# A minibinder against an alphaproteobacterial L,D-transpeptidase domain

The target is an L,D-transpeptidase catalytic domain-containing protein from Alphaproteobacteria: MLILKRNYFLLHGYNKYRCSIGRNGIKRFKKEGDCCTPTGKFSLGPIYFRKDKILKLKTKIRAFPITKNMYWEDNPNSKNYNKLSFNKLNSNEKLFRSDNIYDIILVINYNMNPIVPKKGSAIFIHVAKNNFIPTKGCIALRKRDLIIMISKLSKNEKILITF

The starting design is a 63-residue minibinder: DDFNDSEANLDPVLRYLTLFLINFTSGKSKKYAKKVFKKKGLTKKEKKKYIKKLEKIHYKYIN

This is the structural model for those sequences.
């Protein structure tokens, strides 16, 4: 199980990965746009990755290439809120980016069953910028560390995010 | 909206595979993916069977 506490390290057994989190910290009852990382215990996956940048990704979790038409819908009024979309509909979250932050996305299944509008969307584990700039709610790791971590995750791995 | 309770709207792997094939293939593969996208009330075994078939098509397309 992955464990995140307020110490900015993502733990997996004896492994310890430096991370950044939401700019406004960890919150129990997050809302869309509050820049918080939510508390709870969540399933992980699938993985989306830039197959044009990463030749082989070692993982037990289903992993799929990111293509130019892939979006994550983050508009609370969308019928596809907090879901993958292949069209630019009610979404500002393009997955095929010019930078490297979405070279690897591991989905944290927050607000999925059921999806509740305005409760928050697009909570990922992704690649950090070089200076670990705080996120809008995602967890960000160095690319090298994210690759290593993913190679060690079980098929049914979960994350616990707590204070 | 007739698809909110479809299995593809509830399962992210099934959603990715169906939408990918709908958007990037033609003919039989696209028609099959559209049919699967609309499915409701699948058992775990049935869903696994559809995912396996869709993954084979997806693998051939991306390789």
């Amino acid at each position: 199980m992955l464990i995140l506490k307020r110490n900015y390290f993502l733990l997996h057994g004896y492994n310890k990965y430096r991370c950044s989190i939401g700019r406004n910290g960890i919150k129990r009852f997050k809302k869309e746009g509050d820049c918080c990382t939510p508390t709870g215990k969540f399933s992980l996956g699938p993985i989306y990755f830039r197959k044009d940048k990463i030749l082989k990704l070692k993982t037990k979790i289903r992993a799929f290439p990111i293509t130019k038409n892939m979006y994550w819908e983050d508009n609370p009024n969308s019928k596809n809120y907090n879901k993958l979309s292949f069209n630019k509909l009610n979404s500002n979250e393009k997955l095929f980016r010019s930078d490297n932050i979405y070279d690897i996305i591991l989905v944290i299944n927050y607000n999925m069953n059921p999806i509740v509008p305005k409760k928050g969307s697009a909570i990922f584990i992704h690649v950090a910028k070089n200076n670990f700039i705080p996120t809008k709610g995602c967890i960000a790791l160095r690319k090298r560390d994210l690759i290593i971590m993913i190679s060690k995750l079980s098929k049914n791995e979960k994350i616990l995010i707590t204070f | 909206d007739d698809f909110n309770d479809s299995e593809a709207n509830l399962d992210p792997v099934l959603r990715y595979l169906t939408l990918f094939l709908i958007n990037f293939t033609s003919g039989k593969s696209k028609k099959y993916a559209k049919k699967v996208f609309k499915k409701k009330g699948l058992t775990k075994k049935e869903k696994k069977k559809y995912i396996k078939k869709l993954e084979k098509i997806h693998y051939k397309y991306i390789n």

The site lies across strands and loops of the target. The binder's helix 1 covers a largely nonpolar surface formed by target Pro46, Tyr48, Phe64, Met70, Leu84 and Phe86, bordered by the positive charges of target Arg62 and Lys83. Helix 3 reaches target Arg62 and Pro65.

All structures and binding changes here come from computation, and none was measured in the lab. Each mutant is built on and compared with the current lead, initially the starting design. Residues belong to the binder unless marked as the target's.

## 1. p.Leu17Phe and p.Leu19His

In helix 1, Leu17 rests against target Phe64 and Leu19 against target Phe86. Changing them together is predicted to be deleterious. The new rings keep the same partners, but Tyr16 loses target Tyr48 and Met70, and Phe24 loses target Thr67. Extra bulk or polarity may unseat the helix, though neither mutation can be blamed individually.

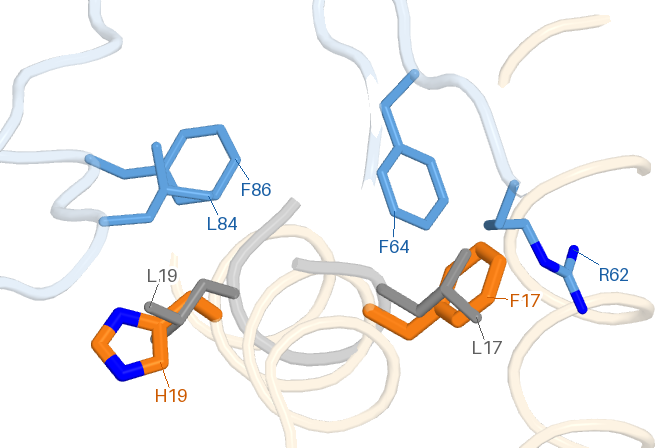
Mutations p.Leu17Phe and p.Leu19His near target Phe64 and Phe86, with old side chains gray, new ones orange and target residues blue. Throughout, dashed lines are the polar contacts of just the one model drawn; the text follows the consensus of the predictions, so the two can differ.

## 2. p.Phe24Tyr and p.Glu55Thr

Phe24, in helix 1, contacts target Thr67, Asn69 and Phe86, while Glu55, in helix 3, forms a salt bridge with target Arg62. The double mutant outperforms in silico and becomes the current lead. Tyr24 stays against target Thr67 and Phe86 and adds a hydrogen bond to that threonine. Thr55 trades the salt bridge for a hydrogen bond, and Tyr16 slips off target Phe86. A hydroxyl plausibly suits the polar edge around position 24, but this mutant cannot separate the two mutations.

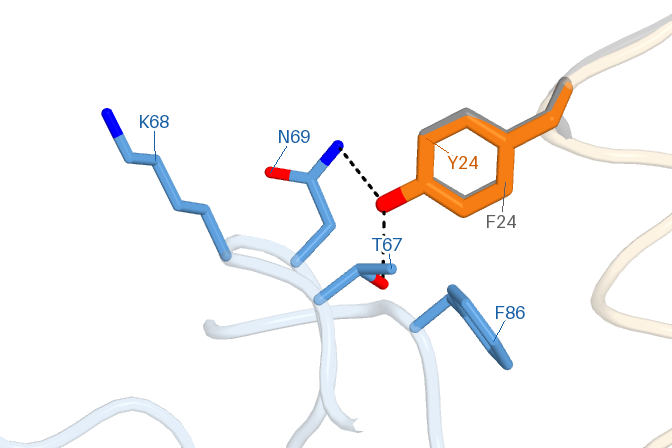
Mutation p.Phe24Tyr with target Thr67, Asn69 and Phe86.

## 3. p.Val13Thr

Val13, in helix 1, sits against target Arg62 and Phe64. Predicted binding is much weaker with threonine. Thr13 keeps those neighbors, but Phe20 loses target Phe86 and Thr55 loses its hydrogen bond. Because threonine is nearly valine's shape, the likely cost is placing a hydroxyl where a methyl group met a nonpolar surface.

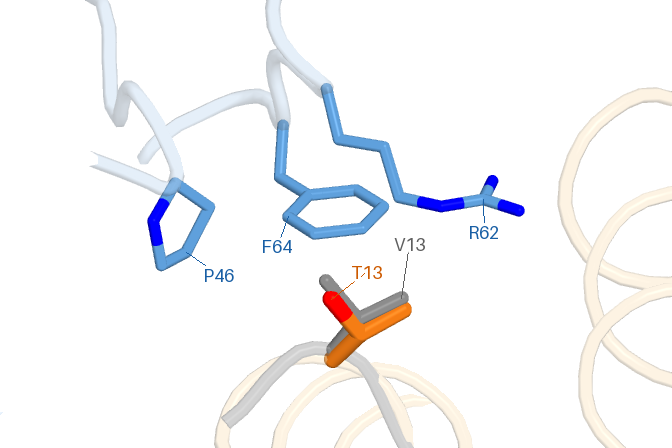
Mutation p.Val13Thr with target Pro46, Arg62 and Phe64.

## 4. p.Leu19Arg

Leu19 lies against the ring of target Phe86. The arginine mutant is expected to be a far weaker binder. Arg19 still reaches that ring, so the contacts do not explain the drop. A charge may simply be unwelcome on this hydrophobic patch.

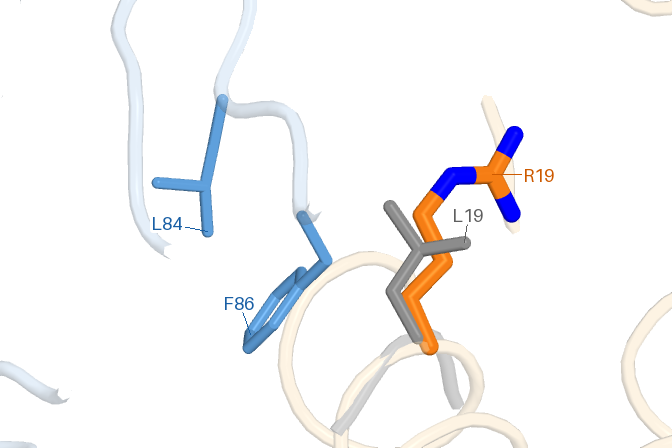
Mutation p.Leu19Arg with target Leu84 and Phe86.

## 5. p.Pro12Gln

Pro12, early in helix 1, touches target Pro46. Glutamine here is predicted to be beneficial and is carried forward. The binder shifts its pose, with Gln12 contacting target Pro46 and Met112 and hydrogen bonding to target Asn109 and the backbone of target Gly45. Ala8 also settles against target Asn109. The longer, polar side chain probably helps by reaching partners that proline cannot, and removing proline may also relax the helix.

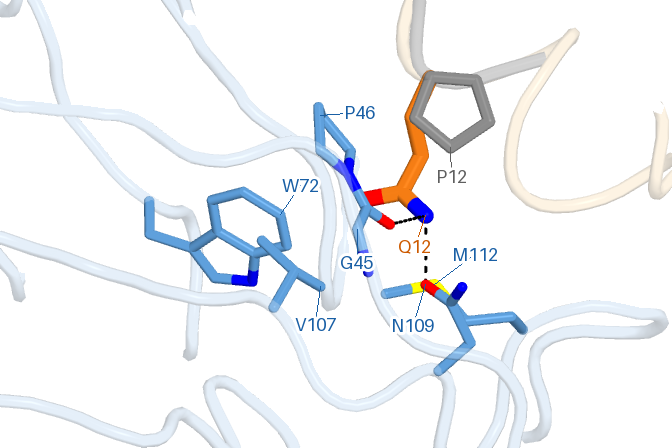
Mutation p.Pro12Gln with target Gly45, Pro46, Asn109 and Met112.

## 6. p.Ala8Ser and p.Leu10Lys

In helix 1, Ala8 nestles against target Asn109 and Met112, while Leu10 only grazes target Arg62. This pair underperforms in silico. Ser8 merely brushes target Met112 and Asn113, and Lys10 has no stable partner. The cause could be looser packing at position 8, a positive charge near target Arg62, or both.

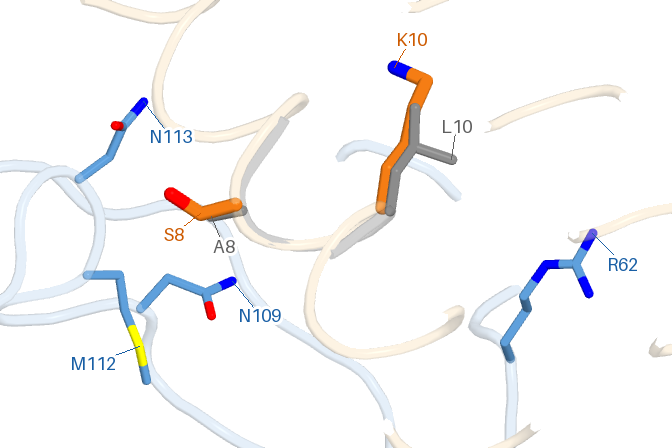
Mutations p.Ala8Ser and p.Leu10Lys with target Arg62, Asn109, Met112 and Asn113.

## 7. p.Arg15Leu

Arg15, in helix 1, lies along target Lys83 despite their like charges and hydrogen bonds to the backbone of target Leu84. With leucine, predicted binding is weaker. Leu15 still touches the lysine and removes the repulsion, but cannot make the hydrogen bond, which appears to be worth more than the repulsion costs.

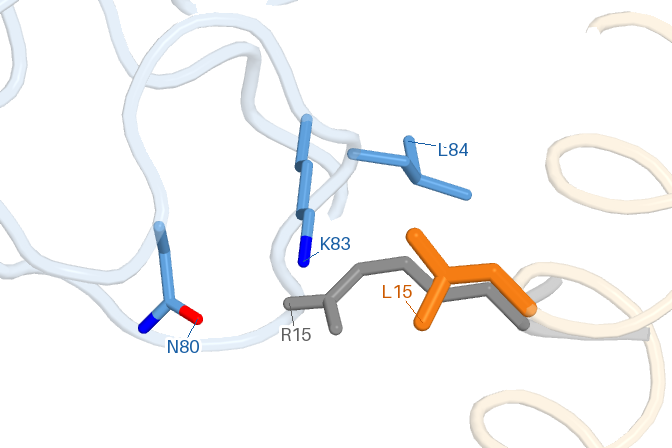
Mutation p.Arg15Leu with target Asn80, Lys83 and Leu84.

## 8. p.Arg15Lys

The same arginine, beside target Lys83 and bonded to the target Leu84 backbone, now becomes lysine. The mutation is predicted to be strongly deleterious. Lys15 hydrogen bonds to target Asn80 instead and remains close to target Lys83. It thus keeps the repulsion while losing the backbone bond, which may be why it fares worse than leucine.

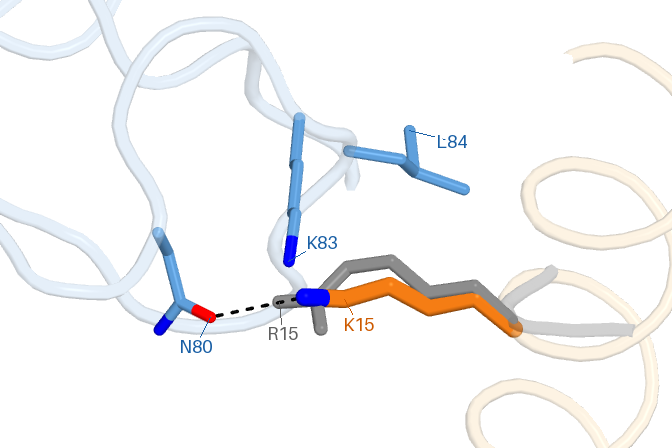
Mutation p.Arg15Lys with target Asn80, Lys83 and Leu84.

## 9. p.Thr55Glu

In the current lead's pose, Thr55 has no persistent contact with the target. Restoring the original glutamate is expected to give a stronger binder, and this mutant takes over as the current lead. Glu55 leans against target Arg62 and forms a salt bridge with it. The N-terminal loop engages too: the Asp2 backbone bonds to target Arg62, the Phe3 backbone bonds to target Lys155, and Asn4 rests against that lysine.

Glutamate's reach and charge probably suit the arginine better. This hints that Tyr24 supplied the gain in mutant 2, although the pose has since changed.

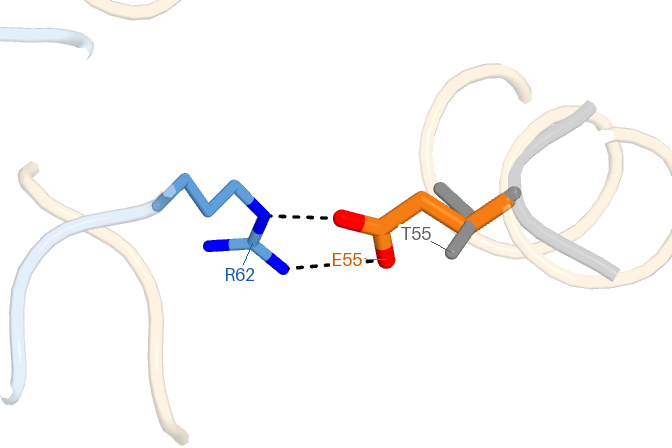
Mutation p.Thr55Glu with target Arg62.

## 10. p.Tyr24Val

Tyr24 hydrogen bonds to target Thr67 and lies against it and target Phe86. Valine is predicted to be neutral, and the current lead keeps tyrosine. Val24 only skims target Asn69 and Phe86, so the ring and its hydrogen bond seem dispensable in this background.

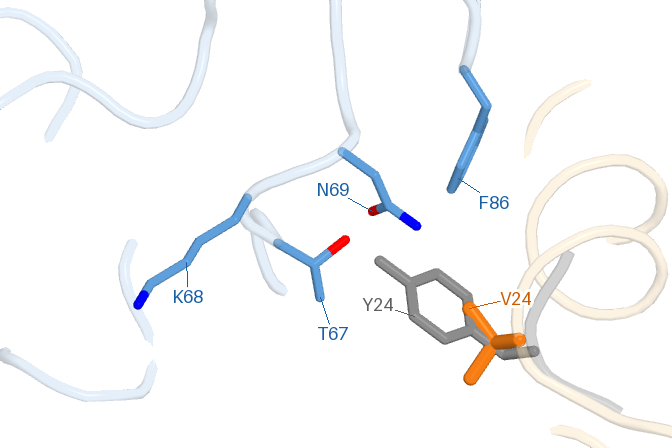
Mutation p.Tyr24Val with target Thr67, Asn69 and Phe86.

## 11. p.Asn4Leu

Asn4, in the N-terminal loop, hydrogen bonds to the backbones of target Leu44 and Lys155 and rests against the latter. The leucine mutant underperforms in silico. Leu4 finds no lasting contact, Asp1 loses its backbone bond to target Lys155, and Asp2 lets go of target Arg62. The asparagine amide likely helps pin the loop in a way that a hydrocarbon side chain cannot.

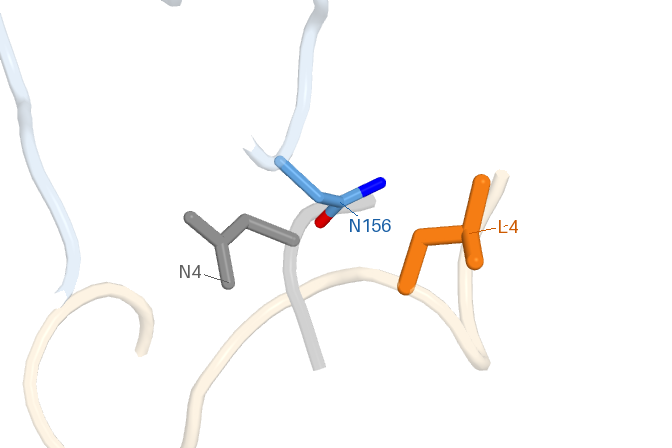
Mutation p.Asn4Leu near target Asn156, with the old binder laid onto the new pose.

## 12. p.Tyr24His

Histidine replaces the tyrosine that contacts target Thr67 and Phe86. Predicted binding is essentially unchanged, so the current lead stands. His24 keeps both neighbors without the hydrogen bond, Tyr16 regains target Phe86, and Asn4 loses its bond to target Leu44. Again, the tyrosine hydroxyl appears to matter little.

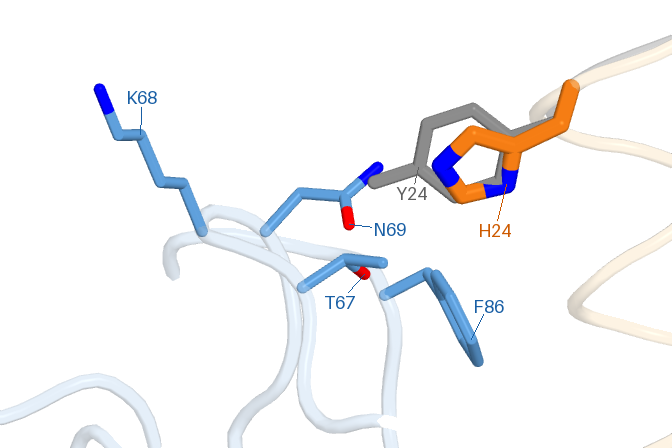
Mutation p.Tyr24His with target Thr67, Asn69 and Phe86.

## 13. p.Phe3Leu

Phe3, in the N-terminal loop, lays its side chain against target Arg62 and bonds through its backbone to target Lys155. Leucine is predicted to be deleterious. Leu3 has no stable contact, Asp1 releases target Lys155, and Asp2 loses its backbone bond to target Arg62. An aromatic face can interact favorably with arginine's charged group, which may help hold the loop down.

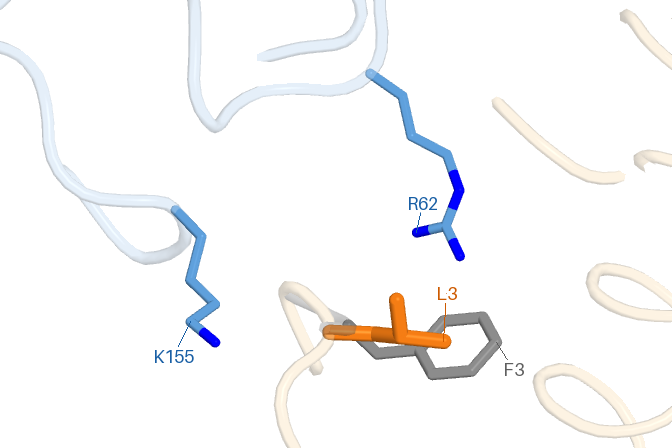
Mutation p.Phe3Leu with target Arg62 and Lys155.

## 14. p.Val13Trp

Val13 now sits among target Pro46, Arg62 and Phe64. The tryptophan mutant is expected to be a weaker binder. Trp13 keeps these partners, Asn9 gains contact with target Gly45, and Gln12 recovers hydrogen bonds to target Gly45 and Asn109 that had lapsed in the current lead. However, Asp2, Phe3 and Asn4 each lose a polar interaction. The large ring probably disturbs the loop's seating, so together with threonine it suggests a position that favors something small and nonpolar.

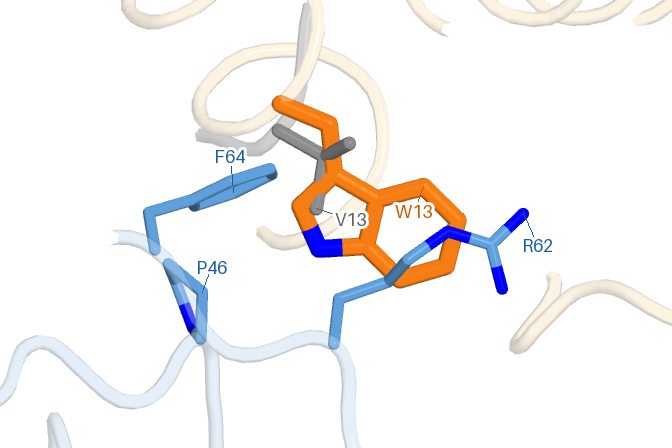
Mutation p.Val13Trp with target Pro46, Arg62 and Phe64.

## 15. p.Asp2Glu

Asp2 holds target Arg62 through a salt bridge and a backbone hydrogen bond. Predicted binding weakens with glutamate. Glu2 has no steady partner, and Asp1, Phe3 and Asn4 all lose interactions with target Lys155, although Gln12 regains its bond to target Asn109. Since the charge is conserved, the extra methylene probably spoils the loop's geometry.

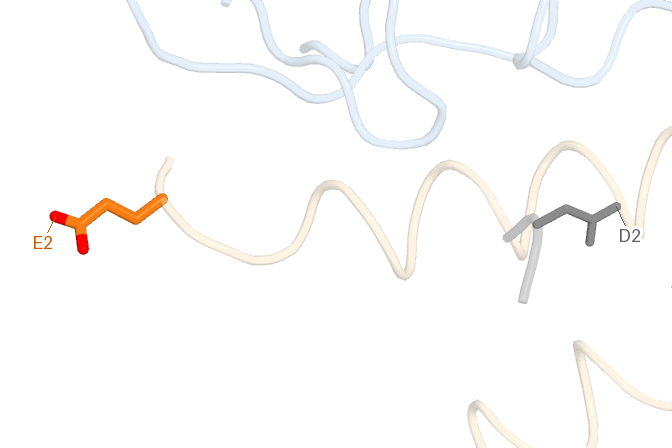
Mutation p.Asp2Glu, with the old binder laid onto the new pose.

## 16. p.Tyr24Asn

Tyr24, against target Thr67 and Phe86, is exchanged for a small polar residue. The mutant performs about as well in silico and is not carried forward. Asn24 makes only glancing contact with target Asn69 and Phe86. Tyr16 picks up target Phe86, while Asn4 loses its bond to target Leu44 and its packing against target Lys155. Position 24 appears to be a tolerant edge of the interface.

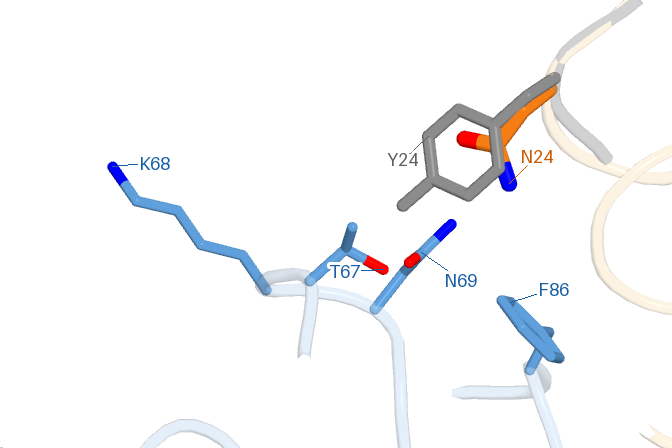
Mutation p.Tyr24Asn with target Thr67, Asn69 and Phe86.

## 17. p.Asp2Asn and p.Ile51Val

Asp2 is paired with target Arg62, which Ile51, in helix 3, only brushes. Together the mutations are predicted to be deleterious. Asn2 leaves the arginine and grazes target Lys41, while Val51 remains marginal. Asp1 loses target Lys155 and Phe3 loses target Arg62, although Asp5 gains a backbone bond to target Ser43 and Tyr16 regains target Phe86. Losing the charge at position 2 is a plausible cause, but it is not tested alone.

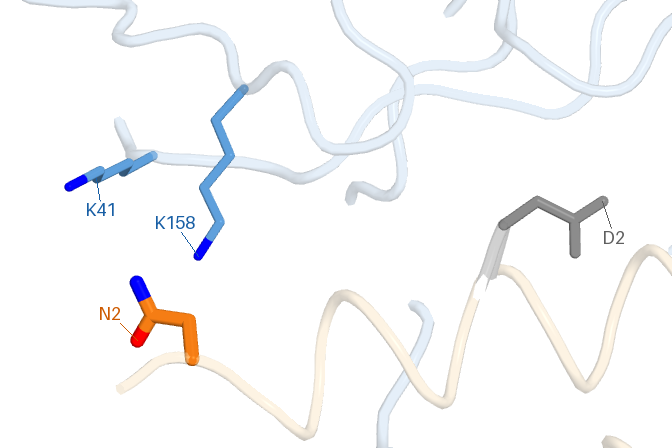
Mutation p.Asp2Asn with target Lys41 and Lys158, with the old binder laid onto the new pose.

## 18. p.Asn4Lys and p.Asp11Arg

Asn4 bonds to the backbones of target Leu44 and Lys155, while Asp11, in helix 1, lightly touches target Asn113. The double mutant underperforms in silico. Arg11 hydrogen bonds to target Asn113 and the target Met112 backbone, but Lys4 only brushes target Asn113. Asp1 loses target Lys155, and Asp2 loses its backbone bond to target Arg62. The loosened loop recalls p.Asn4Leu, though the arginine's own effect remains unknown.

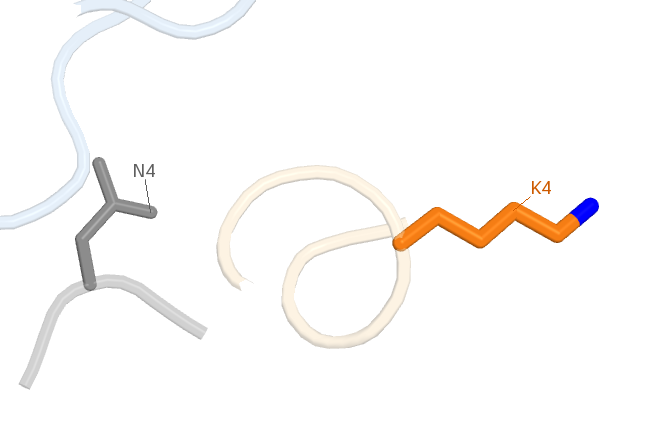
Mutation p.Asn4Lys, with the old binder laid onto the new pose.

## What the target wants from a binder

The best design overall is mutant 9: DDFNDSEANLDQVLRYLTLFLINYTSGKSKKYAKKVFKKKGLTKKEKKKYIKKLEKIHYKYIN

It differs from the start by p.Pro12Gln and p.Phe24Tyr, with Glu55 restored. Its predicted binding is much stronger than the starting design's, and its interface is modelled with confidence.

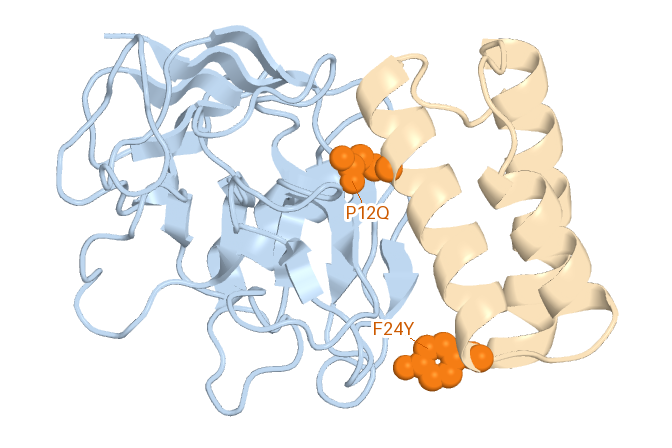
The final complex, with the target pale blue, the binder pale orange and side chains that differ from the start as orange spheres.

The predictions favor a nonpolar face on helix 1, with a small hydrophobic residue at position 13 against target Pro46, Arg62 and Phe64, and leucine at 19 against target Phe86. Tyr16, Leu17 and Phe20 complete this face, although none was varied alone. Around it, they favor glutamine at 12, beside target Pro46 and Met112, and arginine at 15, to reach the backbone of target Leu84. Position 24 accepts tyrosine, histidine, valine or asparagine about equally.

At target Arg62 and Lys155, the predictions favor glutamate at 55 and a closely fitted, acidic N-terminal loop, with a short carboxylate at 2, an aromatic ring at 3 and an amide at 4. They disfavor polarity or bulk at 13, a positive charge at 19 and mutations that lift the loop away. Even conservative swaps deserve caution, since lysine for Arg15 and glutamate for Asp2 both keep the charge yet weaken predicted binding.